# Design review of a nanobody against a Bacillales PqqD family protein

The starting design is a 124-residue nanobody that sits with all three CDR loops against its target, a PqqD family protein from Bacillales.

Starting design: QVQLVESGGGLVQAGGSLRLSCAASGFTFSLYAMGWYRQAPGKQRELVAAITRRGIIEYGDSVKGRFTISRGNAKNTVYLQMNSLSVEDTAVYYCARLPFGAIYGFGEADFAYWGQGTQVTVSS

Target: MKINPYVRTVDEDGEKVLFDTKRGLFYGIDEIGADIWMGIESGLDMDAIFTLMQHKYAGVSRQQLYIDIETFIAELKRSKLIKKR

Predicted complex (target, then binder):
């Protein structure tokens, strides 16, 4: 997974805003989304992101967390913010 | 099973106030961003307000300063206080569990879980 080069990240009052400079579109993500996004920026794959998130959110069902991360990543791809590889 | 049940809608005169509630069940409420959306006749559903798990808030431009979103994690409930209502606020208001990690800009209608909605009608 790789972030598209036309996407910028902006911090706004404790939120992260993703700006698609090619399409002029803004996307708001919360702290959990920001953790996943930063993992992708760092070159992590799905399994590495999942492992990091398990440590941070230990009180959550493993299966539900995996599904939630997978769903969020799918939405990032659908919105053309990241490329699948 | 995810359930979202809105209440508090109704008929109100312009300048008045209403408080909407959304009772949530079937998921770990405290981990999700929640939102209120509205759809007026002939218009697309639009963001009214969103609140993250940690209480960071985003408002639609047309409601800033008049509406307040809040959440009670102990009660699995999200609220919308609507003040200074006008006829342009007439819509069906929907509670939403936002997609994991997302607040706005994504295809919310495709990936959020929605309540059935509550009608708010503002008369002049």
């Amino acid at each position: 997974m790789k972030i598209n080069p036309y996407v910028r990240t902006v911090d706004e009052d404790g939120e992260k805003v993703l700006f698609d400079t090619k399409r002029g579109l803004f996307y708001g993500i919360d702290e959990i989304g920001a953790d996943i996004w930063m993992g992708i920026e760092s070159g992590l794959d799905m399994d590495a992101i999942f492992t990091l998130m398990q440590h941070k959110y230990a009180g959550v069902s493993r299966q539900q967390l995996y599904i939630d991360i997978e769903t969020f990543i799918a939405e990032l791809k659908r919105s053309k913010l990241i490329k699948k590889r | 099973q995810v359930q979202l049940v809105e209440s508090g809608g109704g008929l109100v005169q312009a300048g008045g106030s209403l408080r909407l509630s959304c009772a949530a069940s079937g998921f770990t409420f405290s981990l999700y961003a929640m939102g209120w959306y509205r759809q007026a006749p002939g218009k697309q559903r639009e963001l009214v307000a969103a609140i993250t798990r940690r209480g960071i808030i985003e408002y639609g431009d047309s409601v800033k300063g008049r509406f307040t979103i809040s959440r009670g994690n102990a009660k699995n409930t999200v609220y919308l206080q609507m003040n200074s209502l006008s006829v342009e606020d007439t819509a069906v208001y929907y509670c939403a569990r936002l997609p994991f990690g997302a607040i706005y800009g994504f295809g919310e209608a495709d990936f959020a879980y929605w309540g059935q909605g509550t009608q708010v009608t503002v008369s002049s």

Numbering runs sequentially along each chain and follows no antibody scheme. All structures and outcomes here are computed rather than measured, with each effect coming from a comparison of predicted interfaces.

In CDR3, G101, I103 and Y104 form backbone hydrogen bonds with target G28 and D30, along a strand and the loop after it. To either side, binder F100 and F106 rest on largely hydrophobic patches, while F111 lies against target E75 and R78. In CDR1, L31 touches target V60 and Y32 bonds to target D68. CDR2 faces an acidic area, where R53 and R54 form salt bridges with target E31, and I56 and E58 lie by target E15.

Each mutant is made from the best design so far, called the parent, and compared with it.

1. The replacement is Y to M at position 32, in CDR1, where the tyrosine hydrogen-bonds to target D68. Its predicted effect is to strengthen binding, and the mutant becomes the parent. M32 makes no lasting contact, but binder R97 gains a salt bridge to target D68, and binder V2 and F111 reach target Q64 and T71. Removing the ring may let its neighbours settle differently.

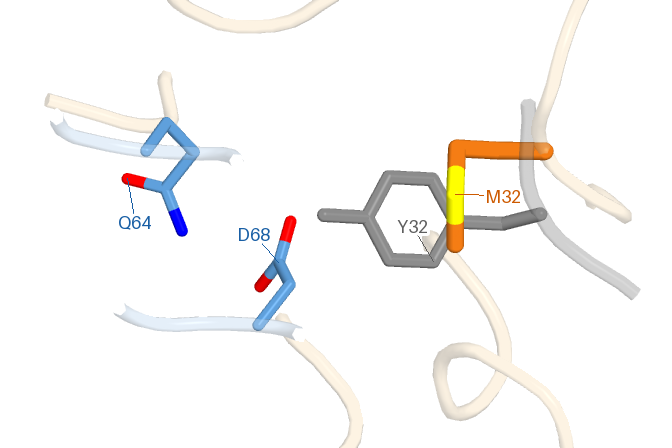
Y to M at position 32 near target Q64 and D68, with the old side chain gray, the new one orange and target residues blue. Dashes in these pictures mark polar contacts in a single prediction; only those that persist from model to model count as bonds in the text.

2. This mutant has A to T at position 33, a CDR1 site with no stable target contact. Against the parent it is computed to bind better, and T33 is carried forward. The new hydroxyl bonds to target D30. Binder T52 and the R54 backbone gain hydrogen bonds to target E31, although both salt bridges there disappear. Short hydrogen bonds seem to suit this acidic pair.

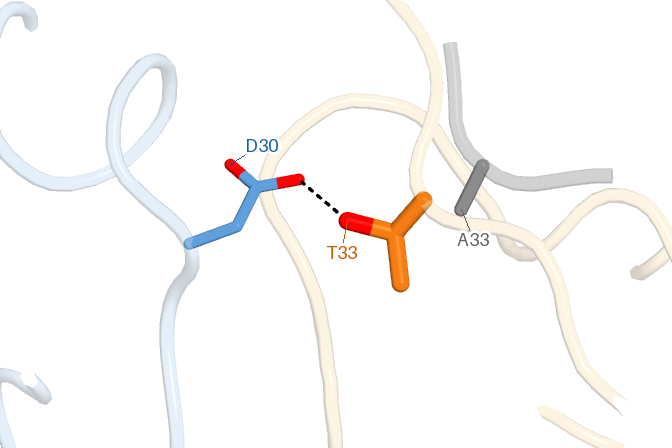
A to T at position 33, beside target D30.

3. F to L at position 106 changes the CDR3 ring that lies on target Y27, I29, L76 and L81. With this replacement, the modelled complex seems far more loosely bound, and F106 stays. No reliable binding arrangement emerges. Leucine is still hydrophobic, but may be too small to span this patch between strand and helix.

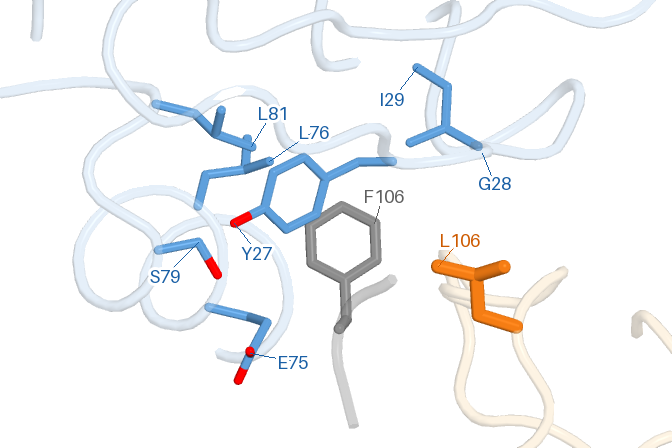
F to L at position 106, overlaid on the parent's pose, among target Y27, I29, L76 and L81.

4. Two CDR3 replacements come together, I to L at position 103 and F to Y at position 106. I103 covers target E15 and G28 through D30, and F106 occupies its hydrophobic patch. The mutant is predicted to associate much less readily than the parent and is set aside. Its placement is uncertain. Altered branching or a buried hydroxyl could each be costly, but their effects cannot be separated.

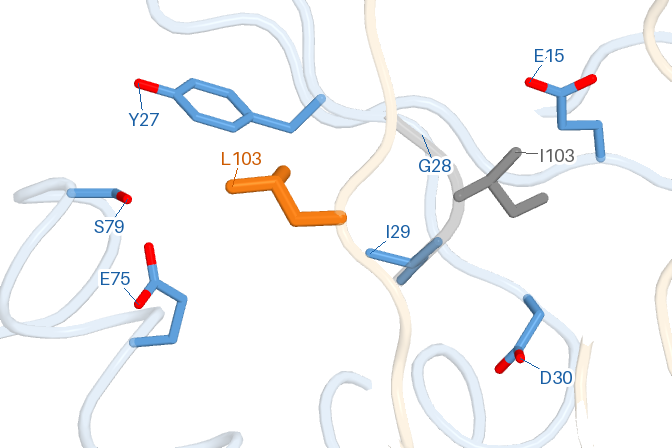
I to L at position 103, overlaid on the parent's pose, near target E15, G28, I29 and D30.

5. Here R to W at position 54 accompanies F to H at position 100. R54 contacts target E31, while F100 nestles among target I32, I36, L65, D68 and I69. For this pair, expected binding is far lower, so the parent stands. The new contacts cannot be read reliably. A bulky indole beside an acid, or a polar ring in a mostly nonpolar site, might be responsible.

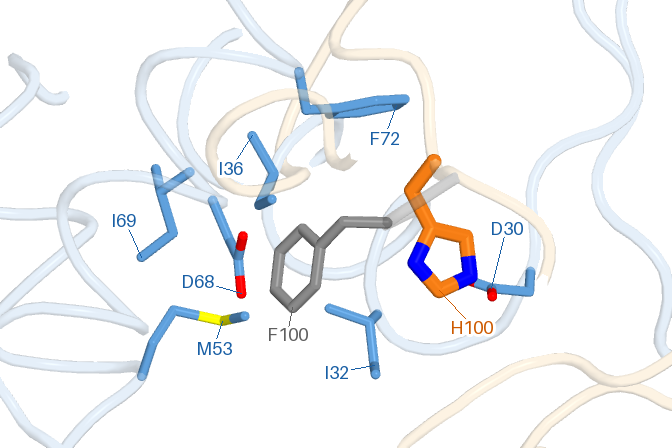
F to H at position 100, overlaid on the parent's pose, near target I32, I36, D68 and I69.

6. F to P at position 100 replaces the same CDR3 ring against the target's helices. Under this replacement, the interface is predicted to become much weaker, and the parent is retained. Proline touches target I32 and D68 but misses I36, L65 and I69. Binder G101 gains a bond to target D30 and binder F106 reaches target F72, apparently too little here to offset the lost packing.

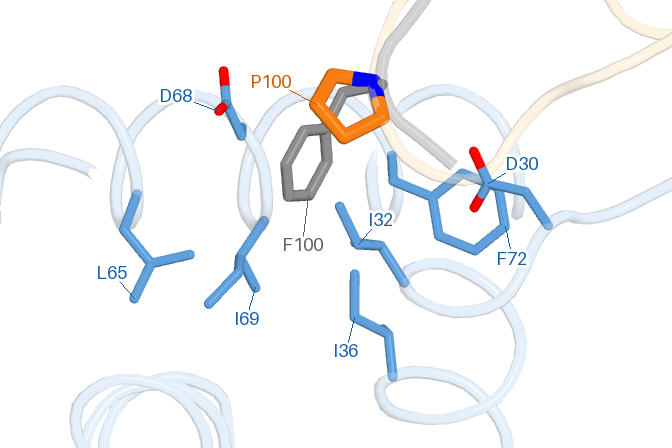
F to P at position 100, with target I32, I36, L65, D68 and I69.

7. The replacement is R to S at position 54, in CDR2, where arginine leans on target E31 and bonds to it through the backbone. What this does to predicted binding is strengthen it, and S54 joins the parent. Serine keeps both contacts and adds a side-chain hydrogen bond to E31. The arginine no longer forms a salt bridge in the preceding parent, so a short hydroxyl probably serves better than a long, flexible cation.

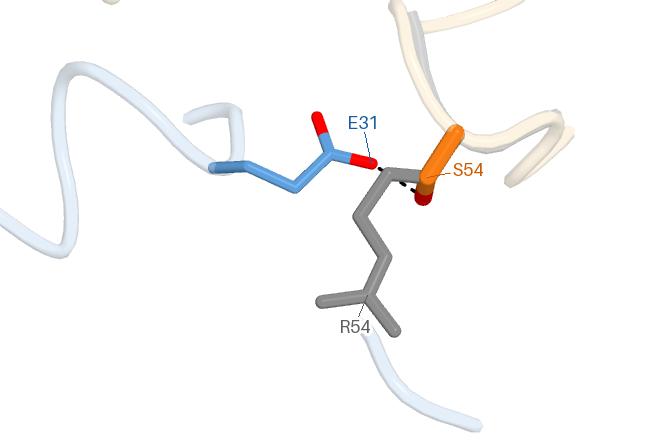
R to S at position 54, beside target E31.

8. This mutant combines M to Y at position 32 with F to P at position 100. M32 has no steady partner, and F100 fills its helical patch. Relative to the parent, computed binding is better, and both replacements are kept. Binder Y32 lies against target I32 and hydrogen-bonds to D68, while P100 rests on target D68 and T71. Binder T28, G101 and F106 gain contacts with target G59, D30 and F72, respectively. Tyrosine and proline were each disfavored in earlier comparisons, which suggests coupling: proline may leave room for the tyrosine. S54 is also present now and could contribute.

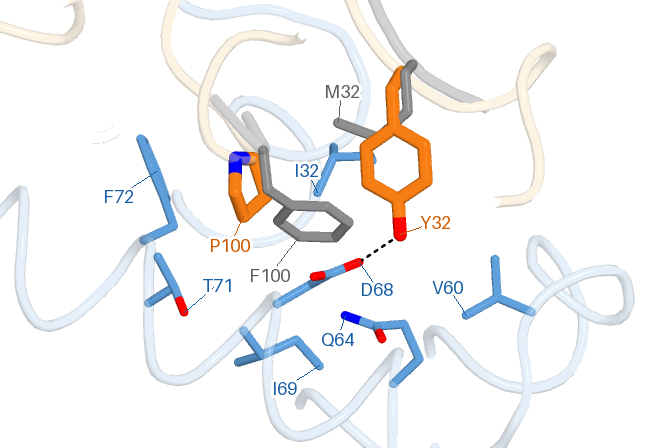
M to Y at position 32 and F to P at position 100, near target I32, D68 and T71.

9. Y to K at position 104 changes a CDR3 residue that covers target F26, Y27 and G28 and hydrogen-bonds to target E15. With lysine, the predicted complex seems much more loosely bound, and Y104 stays. Only the backbone bond to target G28 survives. A flexible cation probably cannot replace a flat ring on this strand, even with an acid nearby.

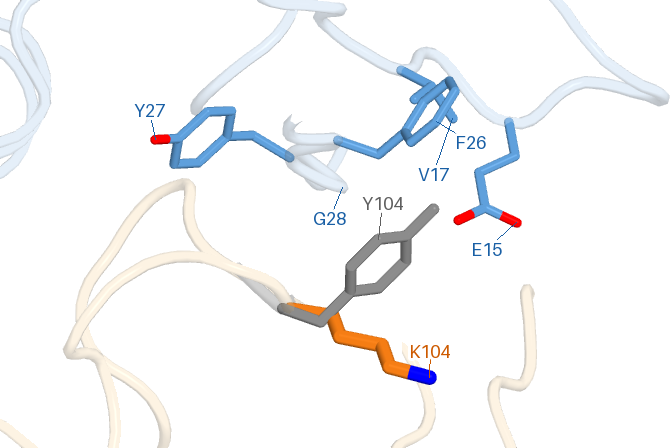
Y to K at position 104, with target E15, F26, Y27 and G28.

10. I to Y at position 56 comes with P to L at position 100. I56 touches target E15, and P100 touches target D68 and T71. The mutant is expected to associate less readily than the parent, and neither replacement is kept. Y56 reaches target G14 and bonds to E15, while L100 meets target I32, D68 and I69. However, the contacts that binder T28, G101 and F106 gained in mutant 8 vanish. Those losses may outweigh the local gains, though neither replacement can be singled out.

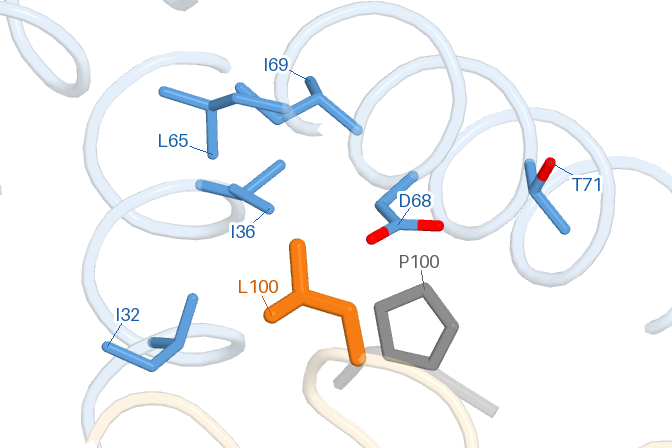
P to L at position 100, near target I32, D68, I69 and T71.

11. The replacements are I to S at position 56 and G to H at position 101. I56 rests against target E15, and the G101 backbone bonds to target D30. For this mutant, predicted binding is far lower, leaving the parent unchanged. No dependable placement is found. Histidine may obstruct the close backbone approach that glycine allows, although lost packing at position 56 could also matter.

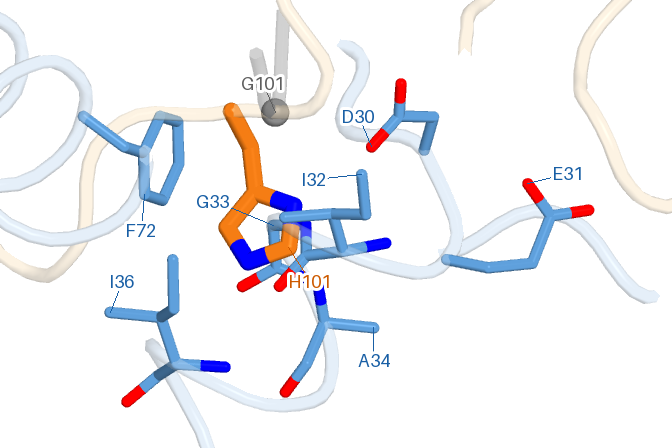
G to H at position 101, overlaid on the parent's pose, near target D30, I32, G33 and F72.

12. E to L at position 58 removes a CDR2 acid that sits close to the like-charged target E15. Under this replacement, the modelled interface becomes much weaker, and E58 is retained. The mutant has no trustworthy bound arrangement. Relieving repulsion would ordinarily help, so the contacts do not explain this result.

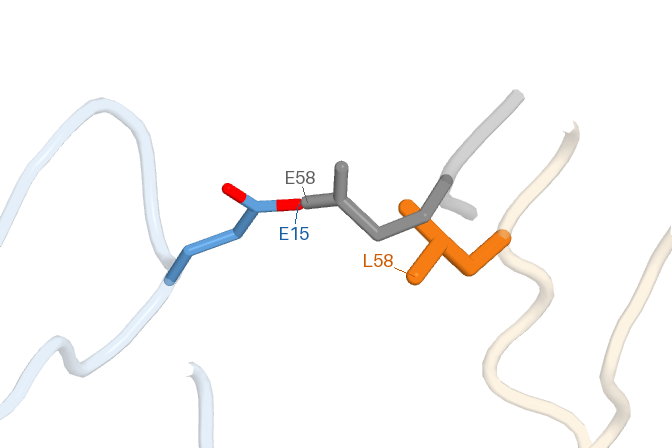
E to L at position 58, beside target E15.

13. This mutant carries I to D at position 56, where isoleucine lies against target E15. The computed effect is to weaken binding, so I56 stays. Aspartate gives up that contact and brings a negative charge near target E31. Lost packing and repulsion are both plausible costs.

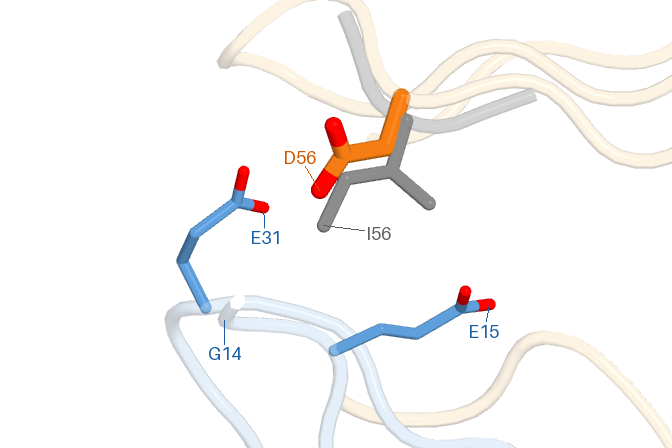
I to D at position 56, with target G14, E15 and E31.

14. A to V at position 102 enlarges a CDR3 residue that only grazes target G28, D30 and F72. Compared with the parent, predicted binding is about equivalent, and A102 remains. Valine settles against target F72 while binder F106 loses its contact there, so one contact seems to be traded for another.

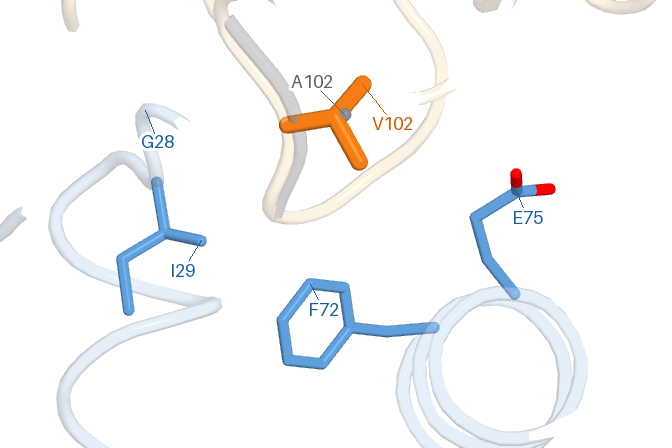
A to V at position 102, near target G28, I29, F72 and E75.

15. The replacement is Y to D at position 104, whose ring covers target F26 through G28 and whose hydroxyl bonds to target E15. With aspartate, the computed complex seems more loosely bound, and the parent stands. As with lysine, only the backbone bond to target G28 remains. Since both charges fare poorly, the missing tyrosine contacts are the likeliest cause.

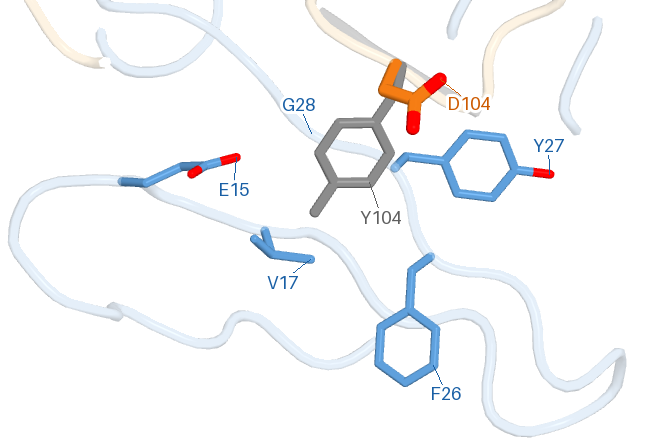
Y to D at position 104, with target E15, V17, F26, Y27 and G28.

16. Y to F at position 104 is paired with F to L at position 106. Y104 contacts the target's strand and E15, while F106 touches target Y27, I29, F72, E75, L76 and L81. The mutant is predicted to associate far less readily than the parent and is not kept. Its position on the target is unresolved. L106 alone is very costly in mutant 3 and may account for this, leaving the value of the Y104 hydroxyl unknown.

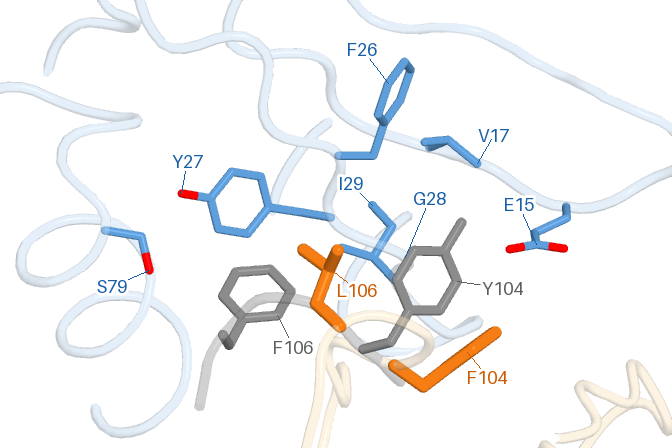
Y to F at position 104 and F to L at position 106, overlaid on the parent's pose, near target E15, F26, Y27 and I29.

The best design overall is mutant 8, which is predicted to bind far better than the start, with a confidently modelled interface. Its net replacements are A to T at position 33, R to S at position 54 and F to P at position 100.

Final design: QVQLVESGGGLVQAGGSLRLSCAASGFTFSLYTMGWYRQAPGKQRELVAAITRSGIIEYGDSVKGRFTISRGNAKNTVYLQMNSLSVEDTAVYYCARLPPGAIYGFGEADFAYWGQGTQVTVSS

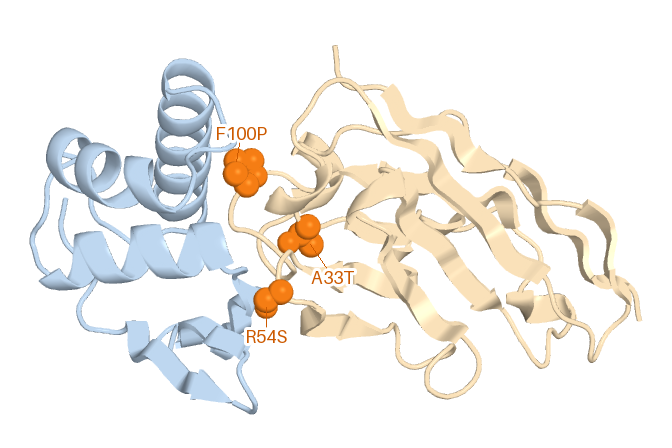
The whole final complex, with the target pale blue, the binder pale orange and side chains that differ from the start as orange spheres.

The predictions favor a binder whose CDR3 backbone pairs with target G28 and D30, supported by aromatic side chains. Binder Y104 covers the target's strand, and F106 spans the hydrophobic patch around target I29, F72 and L76. Charged residues at 104 and leucine at 106 are best avoided. Binder G101 and I103 are sensible to keep, though each is changed only alongside another replacement, while position 102 accepts alanine or valine.

Against target D30 and E31, the predictions favor small hydroxyl side chains, as in binder T33, T52 and S54. Near target E15, they prefer isoleucine to an acid at binder position 56, yet glutamate to leucine at 58, so an apparent charge clash is not sufficient reason to remove a residue. Around target I32 and D68, binder positions 32 and 100 are best chosen together: proline at 100 is disfavored in the design with M32, but belongs with Y32 in the strongest predicted interface.